# Substitutions in a minibinder against a bacterial Pleckstrin homology domain-containing protein

The target is a bacterial Pleckstrin homology domain-containing protein.

Target sequence: MGLLDGLLGHGSDLSADEVDRQLAGVLAPGESVRVAFKVIRDLMIFTDRRLILVDRQGMTGRKVEYLTVPYRAITSFSVETAGSFDMDSELKIWVSGRPDPIQRTLKRGADILGIQQAIAGSLK

Starting minibinder sequence: SKRFTYLFFYILNIVDEYGISEDEFKELVEEAERKYSDKYKEFIEAMKSVLKFQFSDGYPFKFN

Backbone model:
């Protein structure tokens, strides 16, 4: 029995009700994901309701933190670049009720414009 | 679709949890296409999407 057969056996036969139950552990009823970005190992998931920041920790520890940011809670954001090619950028997102911004490093190959547009399109 | 979104994150979590390399995952995709292309088409599409997403920085994946 190979890894492929195990993956197919579990994921391929799920009923619509089982899919809804599994998604209910992550998404609200009727919530849909619009776009996801990979930021180093972390995920930024934009849904029709909120930004979900997924902090994926260590290969041996399967600890994953999900931080929900309602779009209305985003007060400002910034992307700081060095102005030179080949430089990483710093993304900061200020959230109402939090003293410090959420901060992520965007590697020089990242879709920085796409991330800025996803955040900007989610404001209001 | 809801099913595609579930499969995408299901596969993504497995790839990350088991530390599957890009080369190993490419082989899994190729095997799936050879053996199961008619039967598990949506699952294989999700695998291909995860391949692009997991092994690139900042690559966006837009869901329907």
């Amino acid at each position: 029995m190979g890894l492929l057969d195990g993956l197919l056996g579990h994921g391929s036969d799920l009923s619509a009700d089982e899919v809804d139950r599994q998604l209910a552990g992550v998404l609200a009823p009727g919530e849909s994901v619009r776009v996801a970005f990979k930021v180093i190992r972390d995920l930024m998931i934009f849904t029709d309701r909120r930004l979900i920041l997924v902090d994926r920790q260590g290969m041996t520890g399967r600890k994953v933190e999900y931080l929900t940011v309602p779009y209305r809670a985003i007060t400002s954001f910034s992307v700081e670049t060095a102005g030179s090619f080949d430089m990483d950028s710093e993304l900061k997102i200020w959230v109402s009720g939090r003293p410090d911004p959420i901060q992520r490093t965007l590697k020089r190959g990242a879709d920085i414009l796409g991330i800025q547009q996803a955040i900007a399109g989610s404001l209001k | 679709s809801k099913r595609f979104t579930y499969l995408f994150f299901y596969i993504l979590n497995i790839v990350d949890e088991y530390g599957i390399s890009e080369d190993e995952f490419k082989e899994l995709v190729e095997e799936a296409e050879r053996k199961y292309s008619d039967k598990y088409k949506e699952f294989i599409e999700a695998m291909k999407s995860v391949l692009k997403f997991q092994f690139s920085d900042g690559y966006p994946f837009k869901f329907n």

All structures and effects on binding are computed with a model, not measured.

1. The first step introduces L28Y, F61D and K62Y into the starting binder, and predicted binding is reduced. Position 28 lies in helix 2, while the other two lie in the C-terminal loop, which gains an acid and loses a base. Neither design can be placed reliably on the target, so contacts offer no explanation. The starting design remains the reference, the best so far and the basis for the next step.

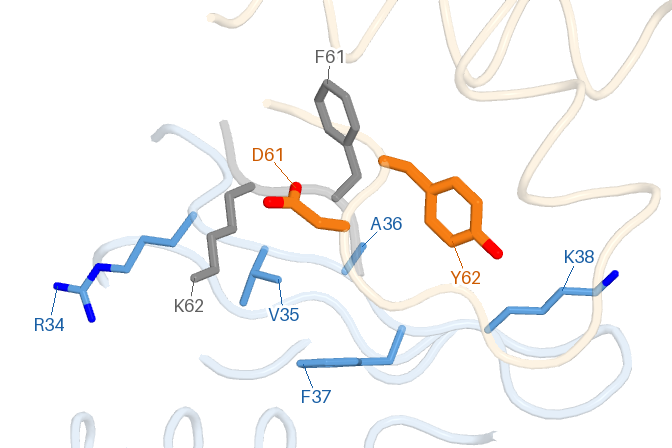
F61D and K62Y near target Arg34 to Lys38, with old side chains in gray, new ones in orange and target residues in blue. Only one of the repeated predictions is pictured each time, with dashes for its possible hydrogen bonds; only those that persist from model to model count as bonds in the text.

2. With K2R in helix 1 and P60Q in the C-terminal loop, predicted binding is essentially unchanged. One substitution keeps a positive charge, and the other replaces a rigid proline with a flexible polar residue. The binding mode is still uncertain, and neither is retained.

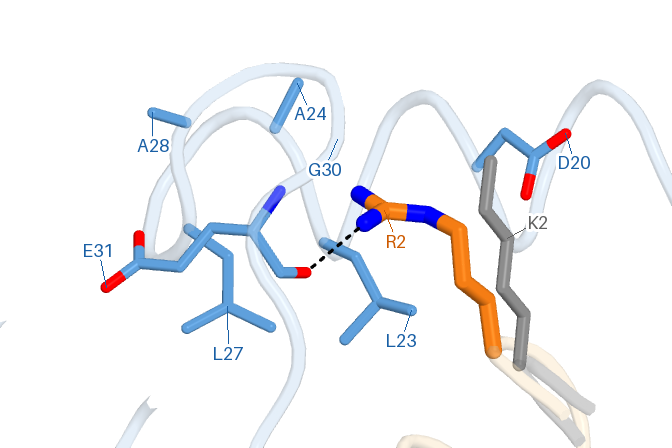
K2R with target Asp20, Leu23, Ala24 and Leu27.

3. The loop substitutions S37G and P60L are predicted to boost binding greatly. The binder now adopts a well-defined pose, with its Leu60 resting against target Val35, Asp111, Gly114 and Ile115. Leucine plausibly suits this largely nonpolar patch better than proline or glutamine. Binder Gly37 makes no persistent contact, but it could help the chain turn after helix 2, so the credit cannot be assigned to either alone. Both enter the reference.

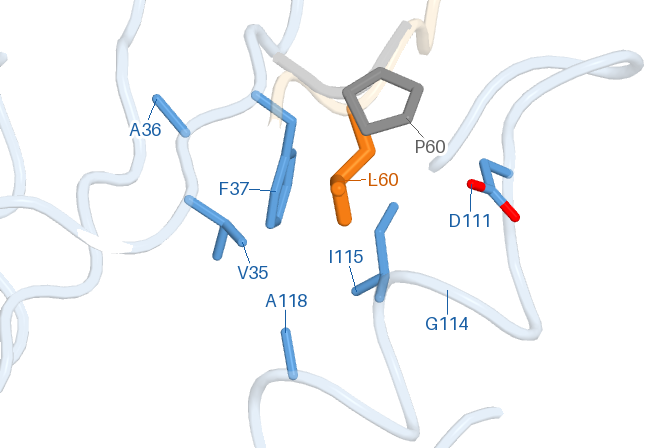
P60L among target Val35, Phe37, Asp111, Gly114 and Ile115.

4. Predicted binding is improved by I14V in helix 1 together with K62H in the C-terminal loop. The smaller valine still meets target Leu7, while the histidine only grazes target Arg34 and Val35, where lysine lay against Val35. The benefit may be indirect: binder Met47 now reaches target Leu4, binder Phe63 meets target Ala36, and a hydrogen bond joins the backbones of binder Tyr59 and target Lys38. This variant becomes the reference.

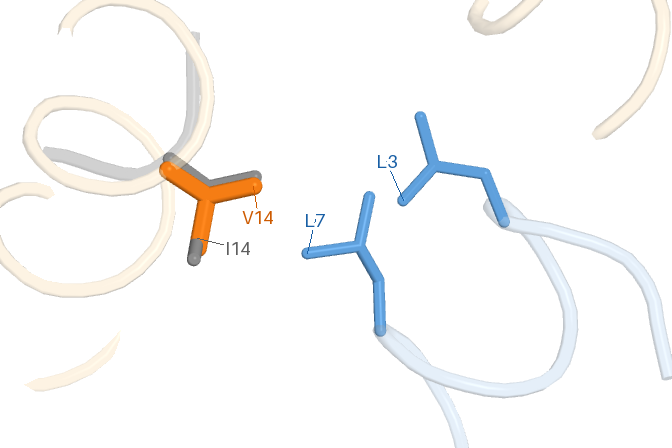
I14V beside target Leu3 and Leu7.

5. Combining R3H in helix 1 with L60W in the loop sharply reduces predicted binding. In the reference, binder Arg3 hydrogen bonds to the backbone of target Gly11 and Leu14, and binder Leu60 fills the patch around target Val35 and Phe37. The variant has no reliable placement. Histidine may be too short to make those bonds, or tryptophan too bulky for the patch. Both are discarded.

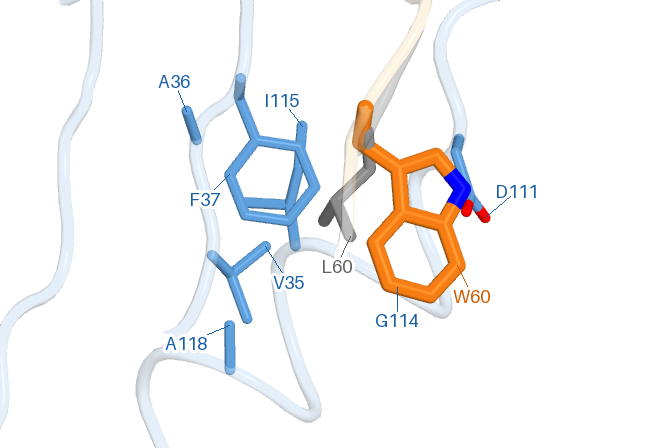
L60W with target Val35, Phe37, Asp111 and Ile115.

6. R3E, V14I and L60I are predicted to diminish binding substantially. Binder Glu3 keeps none of the arginine's contacts, and its neighbor Lys2 loses a salt bridge to target Asp20, perhaps because the added acid is unwelcome near an acidic stretch of the target. Binder Ile60 loses target Val35 and Phe37, suggesting that shape matters there as well as hydrophobicity. Binder Ile14 still contacts target Leu7. The reference stands.

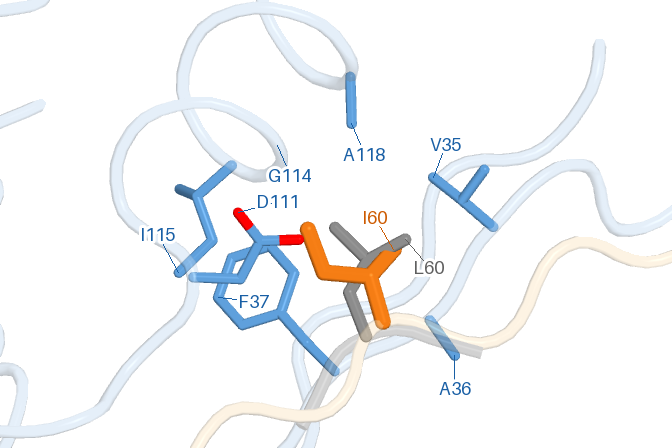
L60I with target Val35, Phe37, Asp111, Gly114 and Ile115.

7. When E31L in helix 2 accompanies G58K in the C-terminal loop, predicted binding is much reduced. Binder position 31 touches target Leu4 with either side chain. Binder Gly58 makes backbone hydrogen bonds to target Lys38 and Asp111, whereas the lysine lies against Asp111 and keeps only that bond. Glycine's conformational freedom may be what lets the loop reach both partners. Neither substitution is kept.

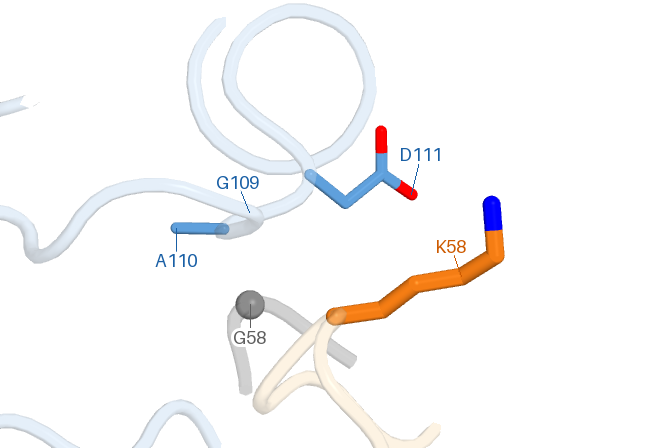
G58K near target Gly109, Ala110 and Asp111, with the old binder superimposed on the new pose.

8. F9E in helix 1 and F53W in helix 3 bring a large fall in predicted binding. In the reference, binder Phe9 contacts target Val33 and Ile45, and binder Phe53 sits among target Ala36, Phe37, Lys38 and Leu43. The variant no longer docks in a defined way. Burying a carboxylate against aliphatic residues is generally costly, and the larger indole may also fit poorly. The pair is dropped.

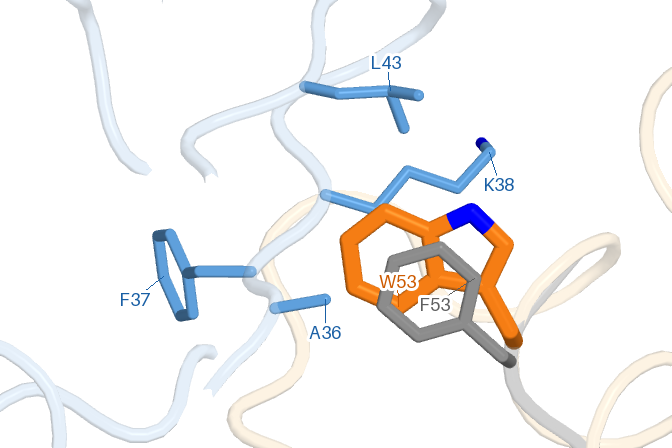
F53W against target Ala36, Phe37, Lys38 and Leu43, with the variant superimposed on the earlier design's pose.

9. With R3K, V14I and F61V, predicted binding is improved. Binder Lys3 gives up the arginine's hydrogen bonds and leans on target Leu14. Nearby, binder Lys2 and Thr5 engage target Gln22 and binder Tyr6 reaches target Glu18, although some contacts with target Leu23 and Gly11 disappear. Binder Ile14 still meets target Leu7, and binder Val61 preserves the backbone hydrogen bond to target Ala36. A better seating of helix 1 is a possible cause, but no substitution is isolated. All three pass into the reference.

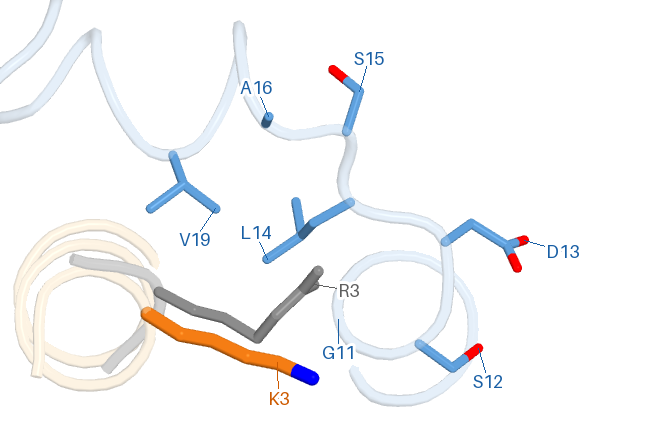
R3K beside target Gly11 to Ala16 and Val19.

10. Predicted binding is strongly reduced by F9L and F53I. Binder Phe9, now lying against target Leu23 and Ile45, gives way to a leucine that only brushes Ile45. Binder Ile53 keeps target Ala36, Phe37 and Lys38 but falls short of Leu43. Both replacements are hydrophobic, so the reach or flat face of at least one ring appears to matter. The reference keeps its phenylalanines.

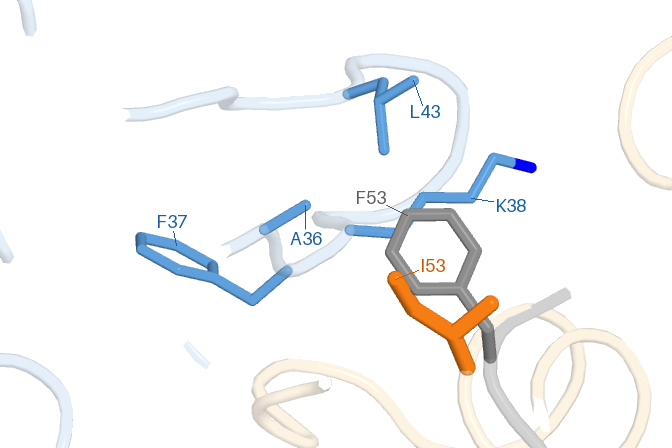
F53I with target Ala36, Phe37, Lys38 and Leu43.

11. This step combines Y10T and L12N in helix 1 with F53R in helix 3, and is predicted to diminish binding severely. In the reference, binder Tyr10 covers target Leu7 and His10, while binder Leu12 and Phe53 both contact target Leu43. The variant yields no dependable pose, probably because polar or charged groups replace so much nonpolar surface. It is set aside.

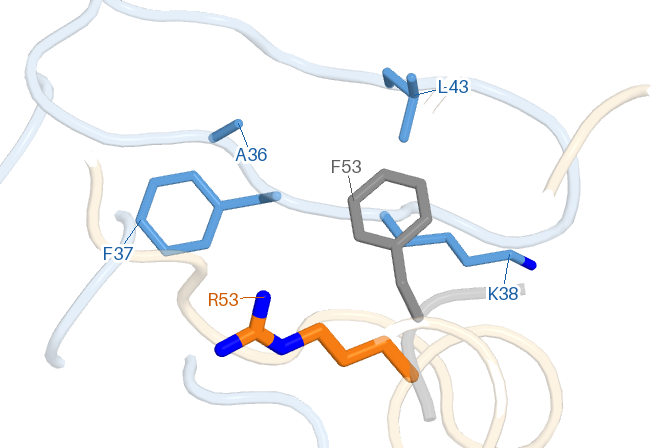
F53R alongside target Ala36, Phe37, Lys38 and Leu43.

12. Y6R, D16A and E17R, all in helix 1, leave predicted binding greatly reduced. Binder Tyr6 hydrogen bonds to target His10 and nestles against Leu14, Glu18 and Val19, whereas arginine merely skims Val19. Binder Ala16 cannot form the aspartate's salt bridges with target Arg41 and Arg56. Position 17 has no lasting contact in either form, so the other two are the likelier causes. None is carried forward.

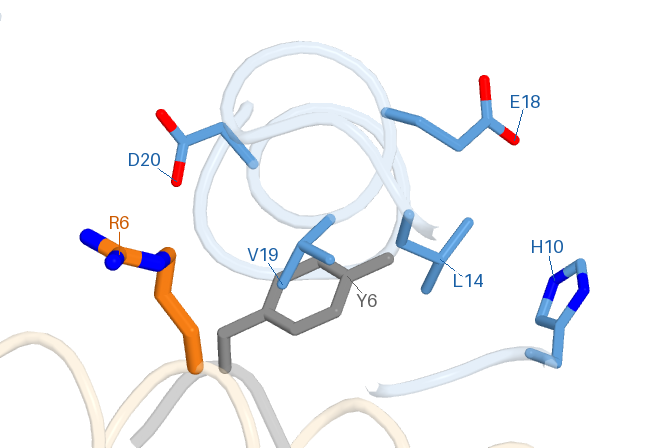
Y6R with target His10, Leu14, Glu18, Val19 and Asp20.

13. V15I in helix 1 and H62R in the C-terminal loop are predicted to diminish binding. Binder position 15 has no regular partner on the target, and binder Arg62 contacts target Val35 as the histidine does in the reference. These local contacts do not explain the result, although the start of helix 1 trades target Gln22 and Glu18 for contacts with Leu23 and Val19. The reference is unaltered.

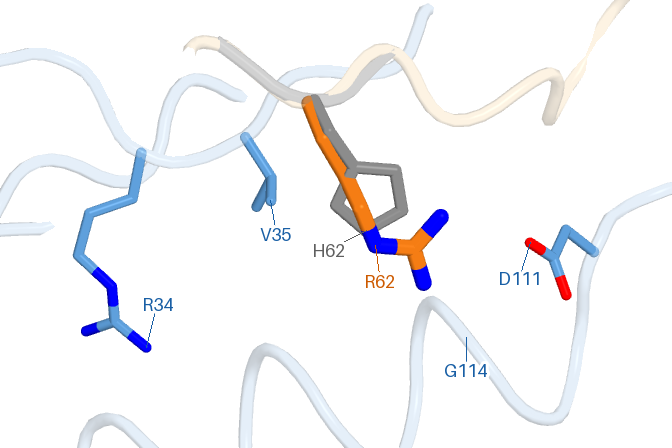
H62R near target Arg34, Val35, Asp111 and Gly114.

14. After L12R and I14F in helix 1 and V61I in the loop, predicted binding is markedly reduced. Binder Arg12 still touches target Leu43 but brings a positive charge close to target Arg56. Binder Phe14 retains target Leu7, and binder Ile61 adds packing to its backbone bond with target Ala36. Charge repulsion is a plausible cause, and binder Tyr6 also loses its hydrogen bond to target His10. Despite new nonpolar contacts elsewhere, the variant is not adopted.

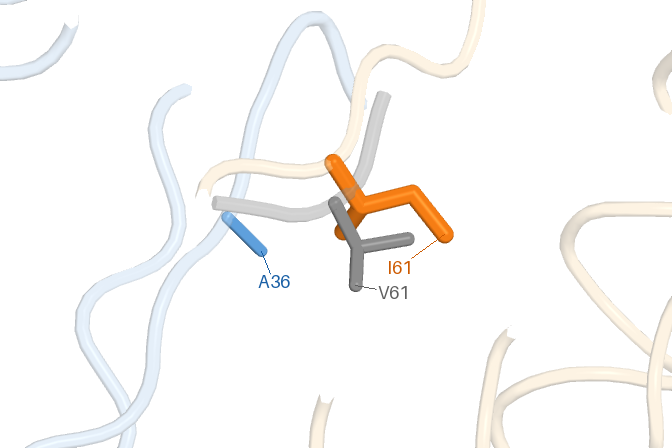
V61I next to target Ala36.

15. K3R, L60P and V61F restore starting residues, and predicted binding drops steeply. Binder Arg3 hydrogen bonds to the backbone of target Gly11, Ser12 and Leu14, and binder Phe61 keeps the backbone bond to target Ala36. Binder Pro60, however, holds only target Phe37 and Asp111, losing Val35 and Gly114. This supports a role for leucine, although the simultaneous reversal of two substitutions from step 9 may contribute. The reference stays in place.

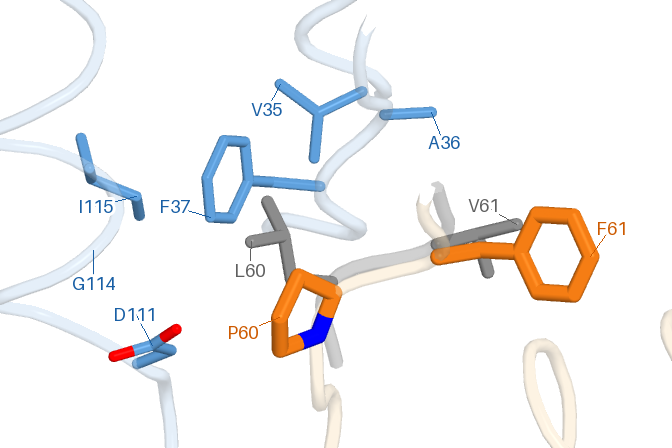
L60P and V61F with target Val35, Ala36, Phe37, Asp111 and Gly114.

16. F9D in helix 1, Y36A in helix 2 and Y40R in the following loop are predicted to diminish binding heavily. In the reference, both binder tyrosines lie against target Leu8, with Tyr36 also hydrogen bonding to target Asp5 and Tyr40 touching target Ser12. The variant cannot be positioned with confidence. Losing these rings could be responsible, as could placing an acid at the nonpolar site of binder Phe9, as in step 8. All three are rejected.

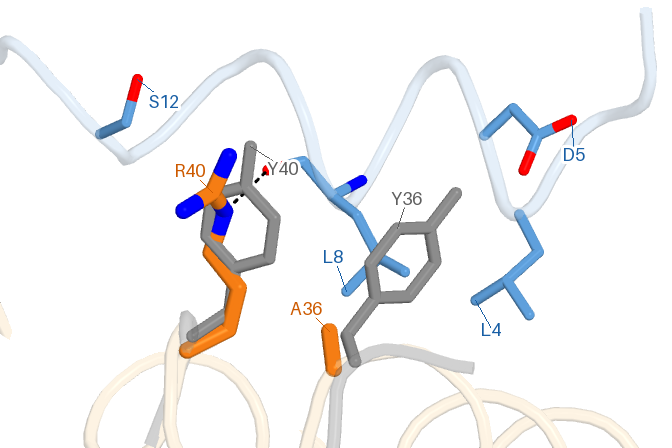
Y40R and Y36A with target Leu4, Asp5, Leu8 and Ser12.

17. With S56T and Y59E in the C-terminal loop, predicted binding is far lower. Binder Thr56 loses the serine's marginal contact with target Lys38, and binder Glu59, like the tyrosine, only skirts the target around Ala36 and Phe37. Such faint contacts hardly account for so large an effect. Altered loop conformation is possible, and helix 1 also loses contacts with target Gln22 and Glu18. Neither substitution is retained.

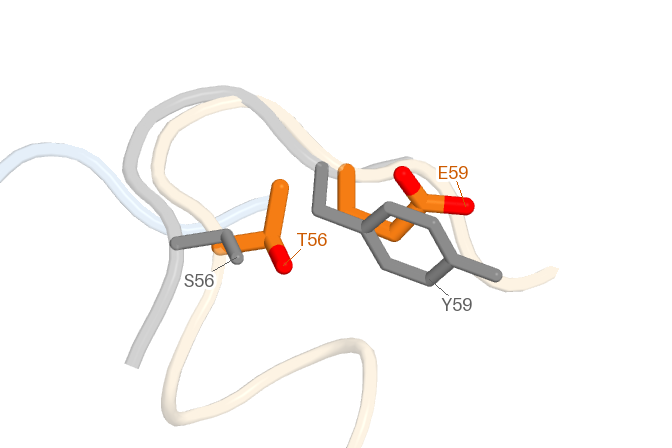
Y59E and S56T, with no target residue close enough to be drawn.

The best design overall is the reference established in step 9. It differs from the start by R3K, S37G, P60L, F61V and K62H, with position 14 back at isoleucine. Its predicted binding is greatly improved over the start, and its interface is modelled with confidence.

Final sequence: SKKFTYLFFYILNIVDEYGISEDEFKELVEEAERKYGDKYKEFIEAMKSVLKFQFSDGYLVHFN

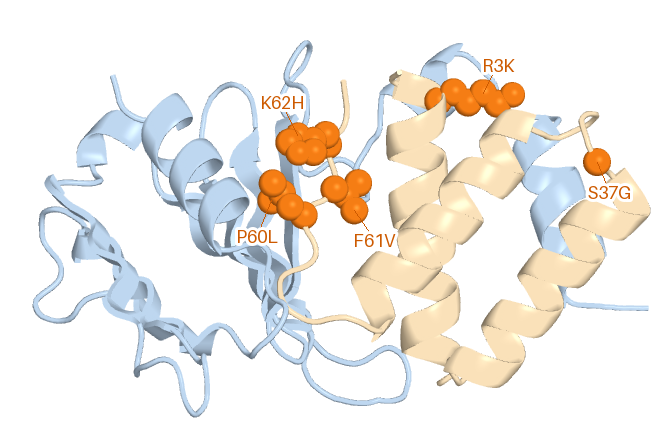
The final complex, with the target in pale blue, the binder in pale orange and side chains that differ from the start as orange spheres.

The predictions favor a binder that covers this target's nonpolar surfaces with well-fitted hydrophobic side chains, although every step changes several residues and individual preferences remain inferences. Binder Phe9 serves target Leu23 and Ile45, binder Leu12 and Phe53 share target Leu43, and binder Leu60 occupies the patch formed by target Val35, Phe37, Asp111 and Gly114. Tyrosines at binder positions 6, 10, 36 and 40 cover the target's N-terminal helical region, with Tyr6 and Tyr36 adding hydrogen bonds.

Around this core, the favored design pairs complementary charges: binder Lys2 with target Asp20, binder Asp16 with target Arg41 and Arg56, and binder Asp57 with target Lys38. Its C-terminal loop bonds to the target's backbone through Gly58, Val61 and Phe63, with glycine apparently preferred at 58. The predictions argue against acids at binder positions 3 and 9, a positive charge at 12, removal of the interfacial aromatic rings or of Asp16, and proline, isoleucine or tryptophan in place of Leu60.